The surface we set out to cover lay on KLLA0D07436p, a protein from Kluyveromyces. It was made of two helical stretches and the loops beside them, with hydrophobic side chains bordered by amides and positive charges. Our binder was a minibinder of 94 residues.

The target sequence: MTTLTFQDTWTSFEGTPTSVRCTTSPHRDPIVSQDRKTALSIAIYLNCGDLSSGDSRTYLQGYCYGIEFVGRVQSTPKSNEVCVADLIESNDHQIHDLIHKVTRILVLKYHRPCYVQIASKTAEFTLNGADQINMLQNITKCIDRNVK

The starting design: DDDDDDDDDDLSFFLKELFRRYRIDFDEDYLELIQNFLQYIAKAIRNGDDFDPDEPLDRLRDFIRLAYPDLPSSEFEEFIDQIEERFRKLRRRR

The predicted pose of the binder on its target:
Amino acid sequence: MTTLTFQDTWTSFEGTPTSVRCTTSPHRDPIVSQDRKTALSIAIYLNCGDLSSGDSRTYLQGYCYGIEFVGRVQSTPKSNEVCVADLIESNDHQIHDLIHKVTRILVLKYHRPCYVQIASKTAEFTLNGADQINMLQNITKCIDRNVK
Amino acid sequence: DDDDDDDDDDLSFFLKELFRRYRIDFDEDYLELIQNFLQYIAKAIRNGDDFDPDEPLDRLRDFIRLAYPDLPSSEFEEFIDQIEERFRKLRRRR
């Protein structure tokens, strides 16, 4: 039973350092481990400069859990549904919507439960539309390189 | 011109029409992210920001492949070409 932890860093279009740290959950169920459906834990750090100093003081902006399920009781089960729960609710409606979107997208792309948290160097932040896509792309590139 | 404020609404309508034309399944999350991206780029062009739009457009290409991996290559390229042409027109109006 092994835990994988990996990360990546990029510069946003606005010029701020951003990183992601991902962890694959350890196997808790032999059936799940054989089917490669272990959860992804995804931590996103916005505007967090050089972390080499070891000072990781950040503001947790939101923390969600998402899980996909197949609605066998649906009259037309053309698509899977995603349930997203706030583990820590965001104080900002725009951040809340963003983290929910990211969570749903990652769950549907990887077909795994996902824990997604966003933290930032400052208590308040905004993320423009280009950096929202850039963030998601860099997260998926990081996961794709490390997880089969 | 007098319709500049309508450009953001036009981008949303433009994007929805493209999705309908290529029979792309409408996913609200992906649509909203793409729309937010296009609005940001359009705003940067209107404001005269000195940035190279080719890098953001390459990111959009990769994002569309992420969002709609089953879209045939010819339709994908035509879809991207229409977006690039629209931004080229916005740059010339500026």

Every structure and every effect on binding came from a prediction model's assessment of the interface, and nothing was measured.

At the start, the binder's second helix laid D29, Y30, E32 and L33 against the target's K101, R104 and I105, while N36, F37 and Y40 reached the stretch from target N128 to I133. Its third helix faced target F13, K109 and the stretch from I133 to Q137. Each trial introduced several mutations into the best design so far, which I will call the template. Mutations always refer to the binder.

Trial 1 combined L33F, R59K, L60F and F63Y, and was predicted to destabilize the complex severely. In the template, L33 lay against target K101 and Q132, and F63 against I133, L136 and Q137. The model could not place the variant with confidence, so its new contacts were unknown. Three larger side chains may have crowded the interface.

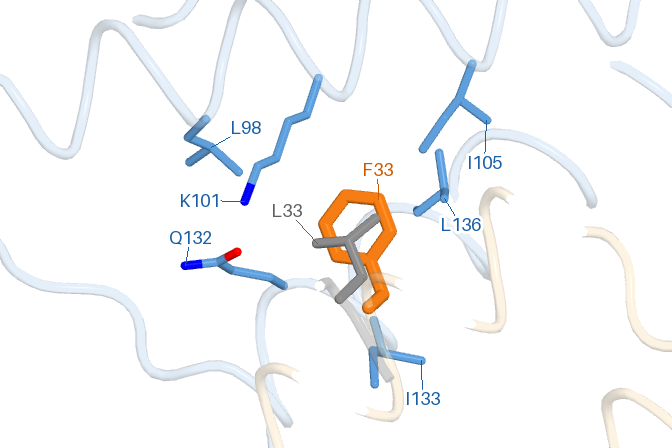
L33F near target K101, Q132 and I133, with the old side chain in gray, the new one in orange and target residues in blue. Each close-up shows one of several predicted models, with close polar atoms joined by dashes; a bond that most other predictions lack is treated as absent in the text.

Trial 2, with R59K, L60K and F63L, came out far behind in the prediction. Binder R59 had rested on target F13 and hydrogen bonded to N134 and, through a backbone contact, Q137. Lysine keeps the charge but lacks arginine's flat, multi-donor head, and L60K put a charge near target I133. Either might have contributed to the uncertain pose.

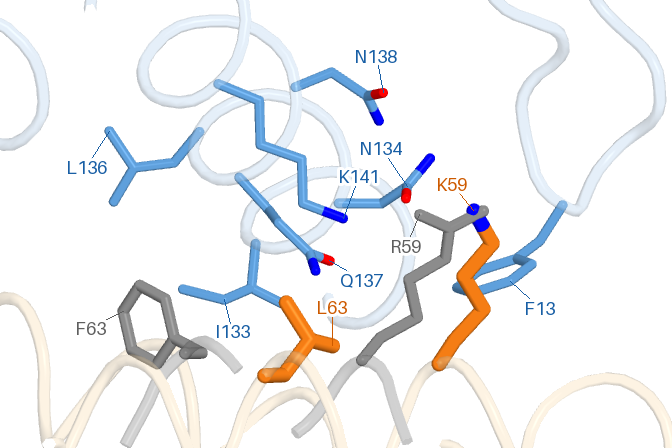
R59K and F63L near target F13, I133, N134 and Q137.

In trial 3, Y30V, E32H, E55M and F63Y were predicted to be strongly destabilizing. Binder Y30 had covered target I105, and E32 had formed a salt bridge with K101. Valine has less reach and histidine no negative charge, so that end of the interface may have loosened. No dependable placement emerged.

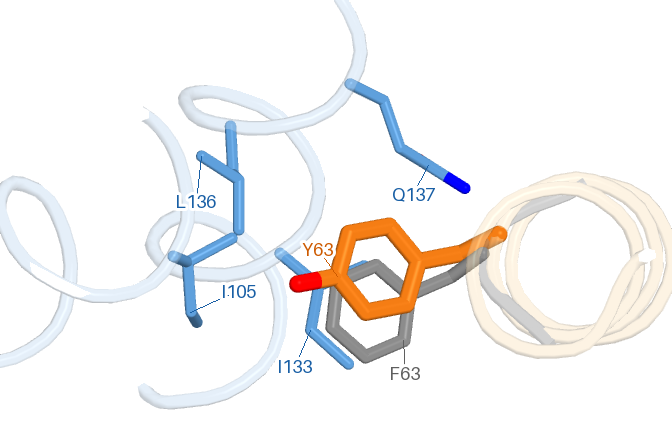
F63Y laid onto the template's pose, near target I133, L136 and Q137.

Trial 4 brought N36Q, F37V, D62E and F63S, and fell far behind in the prediction. Binder N36 had hydrogen bonded to target Q132, while F37 and F63 both pressed on I133. Shrinking both rings plausibly left that hydrophobic patch uncovered, although the pose was too doubtful to show it.

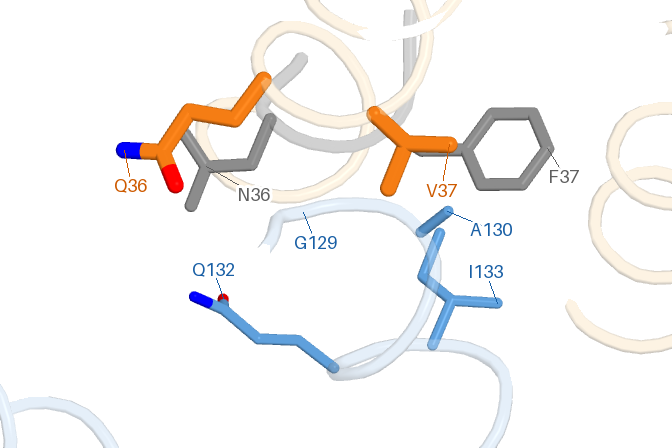
F37V and N36Q laid onto the template's pose, near target A130, Q132 and I133.

With D29R, F37L, Y40F and E55R, trial 5 gave a large predicted destabilization and no reliable pose. Binder D29 had paired with target R104, so an arginine there would set like charges face to face. The mutations also altered both rings that had rested on target A130, leaving the cause unresolved.

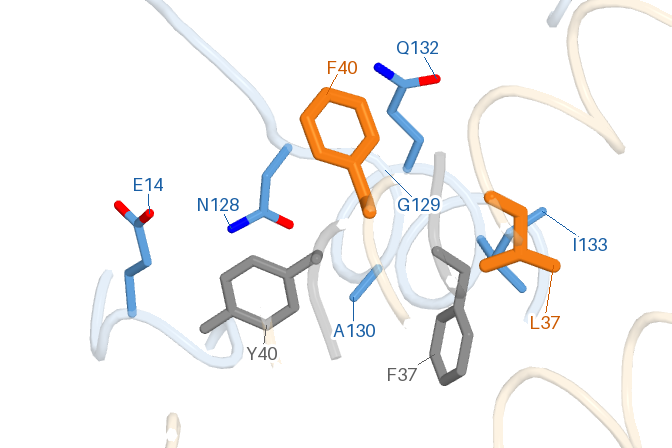
Y40F and F37L near target E14, N128, A130 and I133.

Trial 6 tested F37D, P56A, L60I and L66I, and the prediction put it far behind. Binder P56 had touched target F13, and L66 had leaned on K109. The harshest change chemically was F37D, since a carboxylate is costly to bury against target A130 and I133. Without a credible pose, that remained an inference.

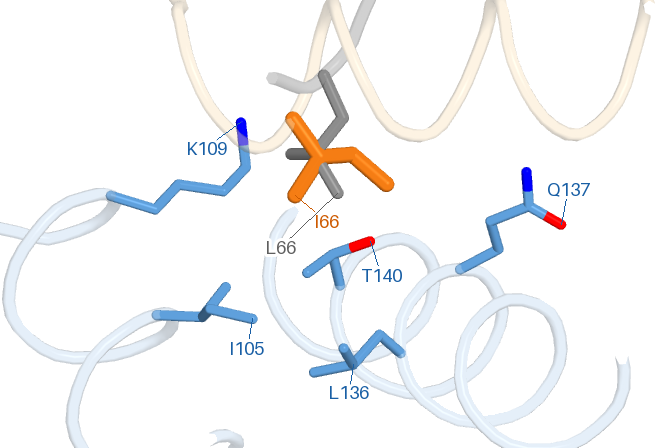
L66I near target I105, K109 and L136.

F37P, R59G and F63Y made up trial 7, which was predicted to destabilize the complex greatly. Proline would remove the ring from target A130 and could kink the binder's second helix, while glycine left no side chain to reach F13 or N134. The variant's position on the target was uncertain.

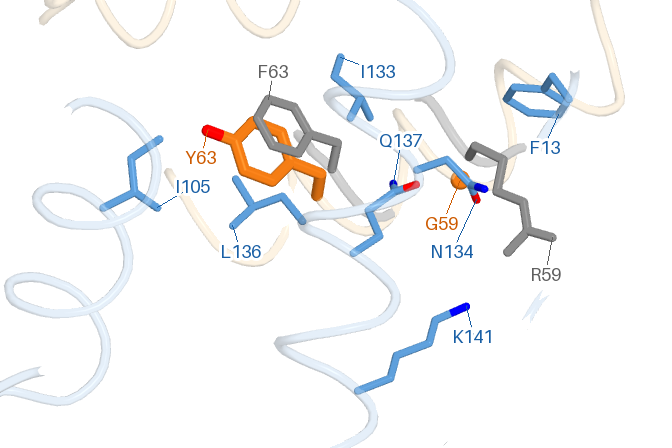
F63Y and R59G laid onto the template's pose, near target F13, I133, N134 and Q137.

Trial 8 carried E32W, F37H, P56F and F63I, and also came out far behind in the prediction, with no trustworthy pose. The acid facing target K101 was gone, and the phenylalanines on I133 gave way to a more polar ring and a branched chain. Hydrophobicity alone may not replace the broad face of F63.

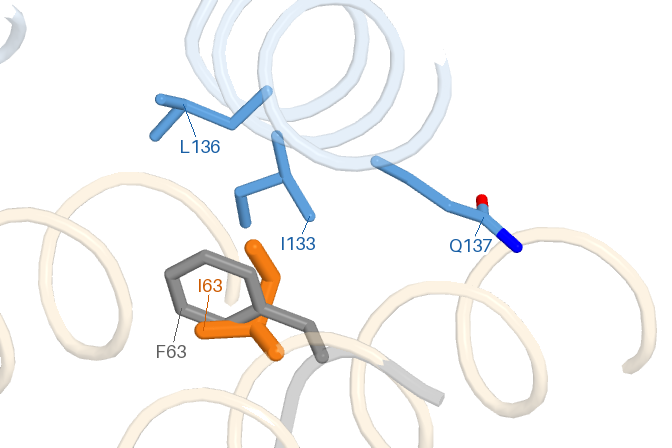
F63I near target I133, L136 and Q137.

For trial 9, the mutations were L33R, F63L and L66F, and the predicted destabilization was large. Binder L33 had lain along target K101, where a leucine can shelter the lysine's hydrocarbon stem. Arginine would bring a competing positive charge, but F63 changed too, and the model settled on no arrangement.

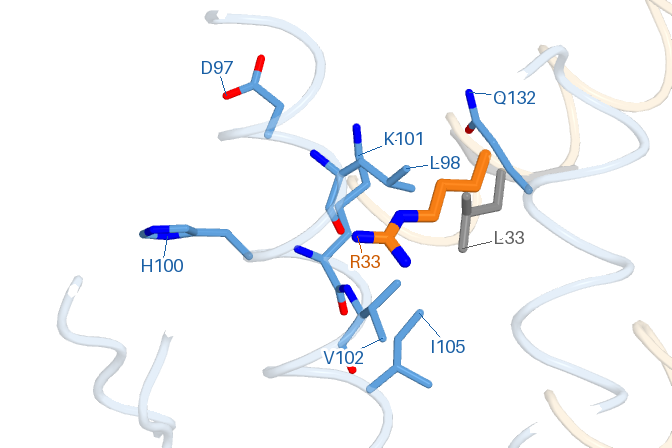
L33R laid onto the template's pose, near target K101, I105 and Q132.

Trial 10 introduced I34V, F37L, Y40M and E55Q, and landed far behind in the prediction. Binder I34 had only grazed target I133, whereas F37 and Y40 had covered the area around A130. Flat rings may suit that small side chain better than flexible replacements do, though no convincing pose was available to check. The starting design was still the template.

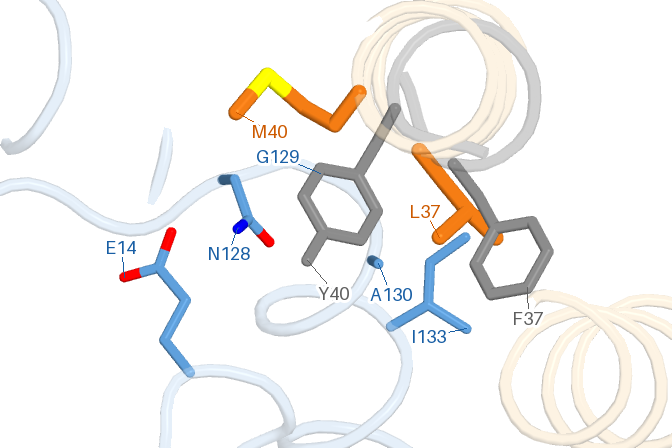
F37L and Y40M near target N128, A130 and I133.

Trial 11 combined R46Q, D49K and L66D, and was predicted to stabilize the complex. Binder positions 46 and 49 had no lasting target contact before or after. D66 gave up the leucine's packing on target K109 without forming a steady salt bridge, while binder L33 gained contact with I133. Longer-range attraction to K109 was conceivable, but no single mutation could be credited. All three entered the template.

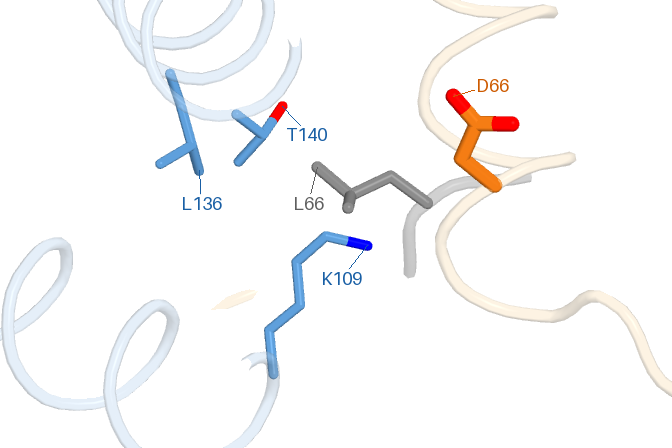
L66D near target K109, L136 and T140.

Trial 12 added D25W, R59K, L60I and F63Y, and came out far behind the new template in the prediction. This time the contacts could be read. K59 kept none of the arginine's contacts with target F13, N134 and Q137, and W25 and I60 held no steady contact either. Y63 hydrogen bonded to N134 and Q137 but left L136. Binder Y30 gained packing on I133 and L136, and I34 on I133, while L33 lost K101. The interface had apparently shifted, and its new hydrogen bonds did not make up for the losses.

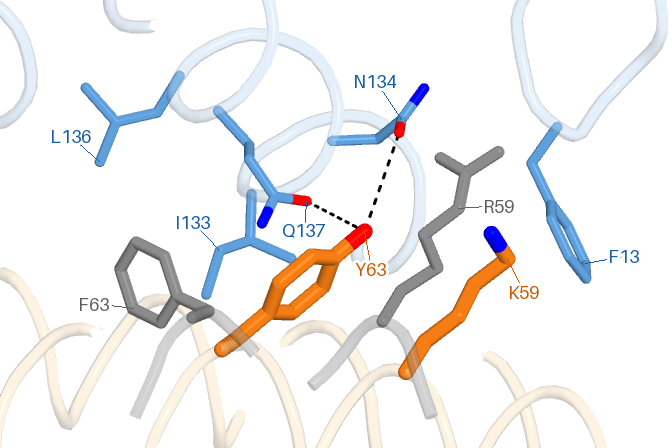
F63Y and R59K near target F13, N134, L136 and Q137.

In trial 13, D25N, Y40I and R59Y were predicted to destabilize the complex heavily. In this template, binder Y40 hydrogen bonded to target E14 besides covering N128 and A130. Isoleucine cannot make that bond, and tyrosine probably could not reproduce the bonding of R59. The model found no secure placement.

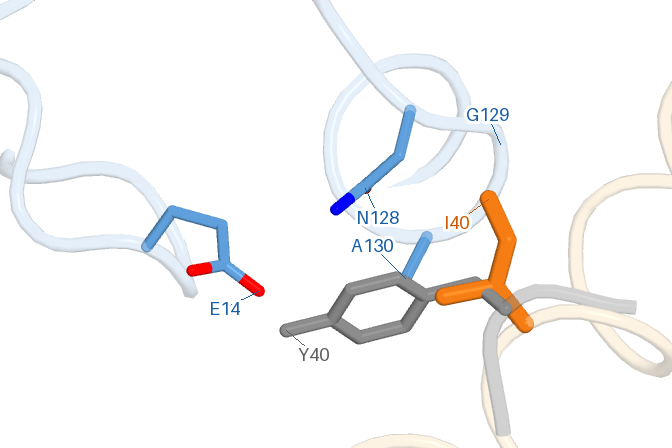
Y40I near target E14, N128 and A130.

Trial 14, with D62G, Y68D and E78R, came out behind in the prediction. Binder position 62 only brushed target Q137 in either form, and positions 68 and 78 stayed without steady contacts. Binder L33 lost its packing on I133, which suggested an indirect effect, but the contacts did not reveal which mutation caused it. The template stayed unchanged.

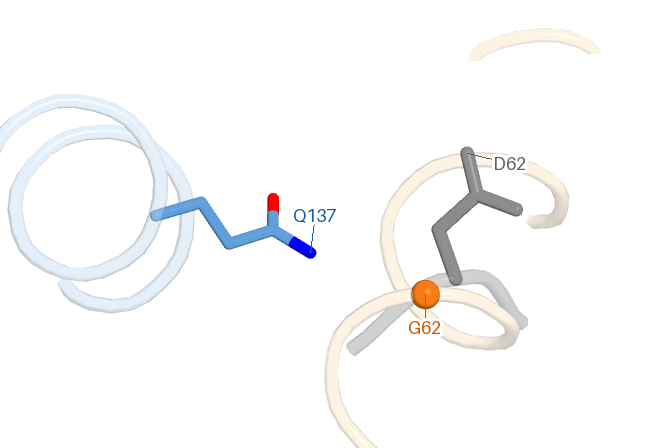
D62G near target Q137.

L33Q, F37V, R59M and F63V followed in trial 15, with a severe predicted destabilization. Binder L33, F37 and F63 had all converged on target I133, and each became smaller or more polar. Methionine also lacked the donor groups of R59. Together these losses could explain why no clear pose remained.

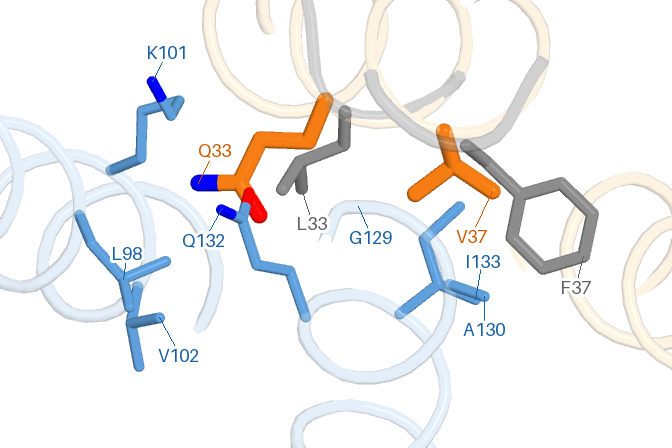
L33Q and F37V laid onto the template's pose, near target K101, A130 and I133.

Trial 16 used D25L, L33V, Y40P and F63S, and trailed far behind in the prediction. Binder D25 had scarcely reached target K78. More likely to matter were the shorter side chains facing I133 and the helix-disrupting proline in place of the ring on A130. The pose was again unreliable.

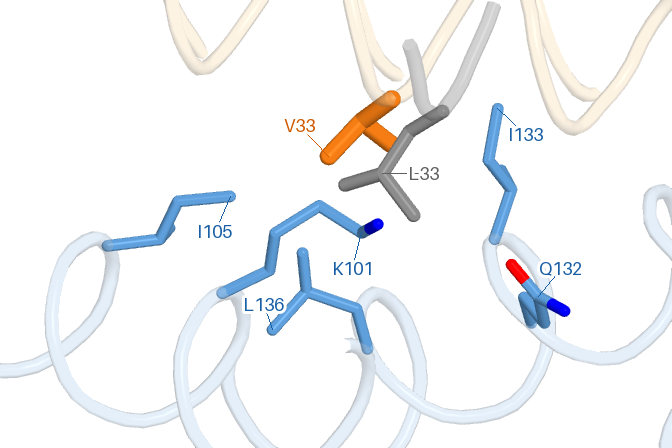
L33V laid onto the template's pose, near target K101, I105 and I133.

Trial 17 made D29Y, I34R, D62G and F63Y, and was predicted to destabilize the complex sharply. Tyrosine could not replace the salt bridge from binder D29 to target R104, and R34 would carry a charge toward I133. Both were plausible liabilities, although the model offered no firm arrangement.

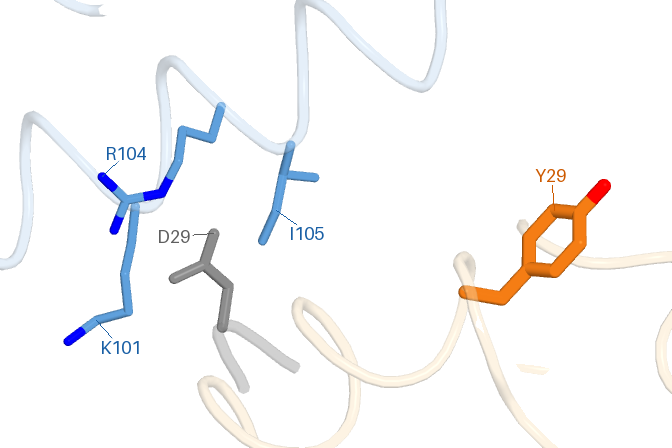
D29Y laid onto the template's pose, near target K101, R104 and I105.

Trial 18 combined K16E, L31K, P56M and D62G, and came out ahead in the prediction. Binder P56 had by now only skimmed target F13, whereas M56 packed against it, as suits a long, flexible side chain beside an aromatic ring. Positions 16 and 31 had no steady target contacts, and G62 still just brushed Q137. The methionine was an attractive explanation, though it was never tested alone. D62G had now appeared in both gains and losses, so its own effect was unclear. All four mutations were kept.

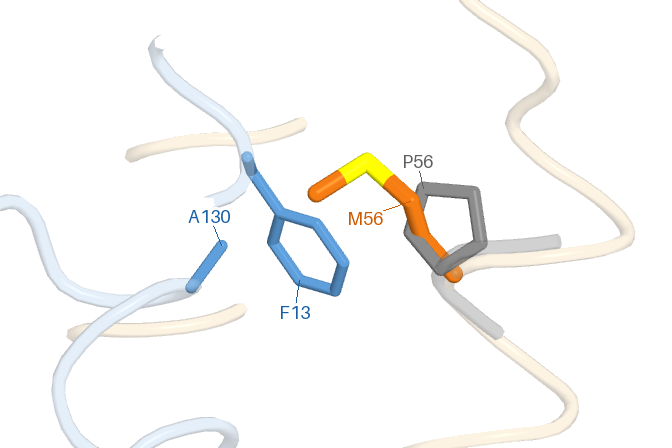
P56M near target F13 and A130.

That design was the best overall, far ahead of the start in the prediction and with a confidently modelled interface. It carried K16E, L31K, R46Q, D49K, P56M, D62G and L66D.

The final sequence: DDDDDDDDDDLSFFLEELFRRYRIDFDEDYKELIQNFLQYIAKAIQNGKDFDPDEMLDRLRGFIRDAYPDLPSSEFEEFIDQIEERFRKLRRRR

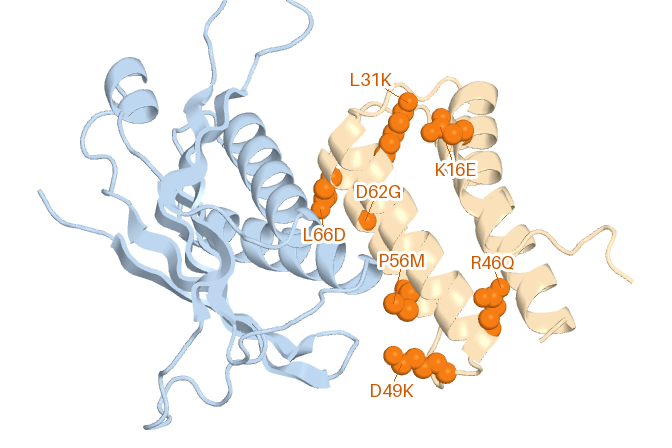
The final complex, with the target in pale blue, the binder in pale orange and side chains that differ from the start as orange spheres.

So what did this target want from a binder? The predictions favored hydrophobic cover over target I133, supplied by binder L33, F37 and F63, with L33 and F63 also reaching L136. They favored aromatic rings at binder 37 and 40 over target A130, and Y30 on I105. Acids at binder 29 and 32 met target R104 and K101, and the amide of N36 met Q132. Target F13 was covered by a methionine at binder 56 and an arginine at 59, which also hydrogen bonded to N134 and Q137.

The predictions argued against shrinking the side chains on the hydrophobic patch, adding charge there, or putting proline into the second helix. Every variant that changed binder F37, Y40, R59 or F63 fell far behind, even with substitutions as mild as R59K or F63Y, although these always came with other mutations. The predicted gains came from keeping that core intact and varying its rim and the positions outside the interface.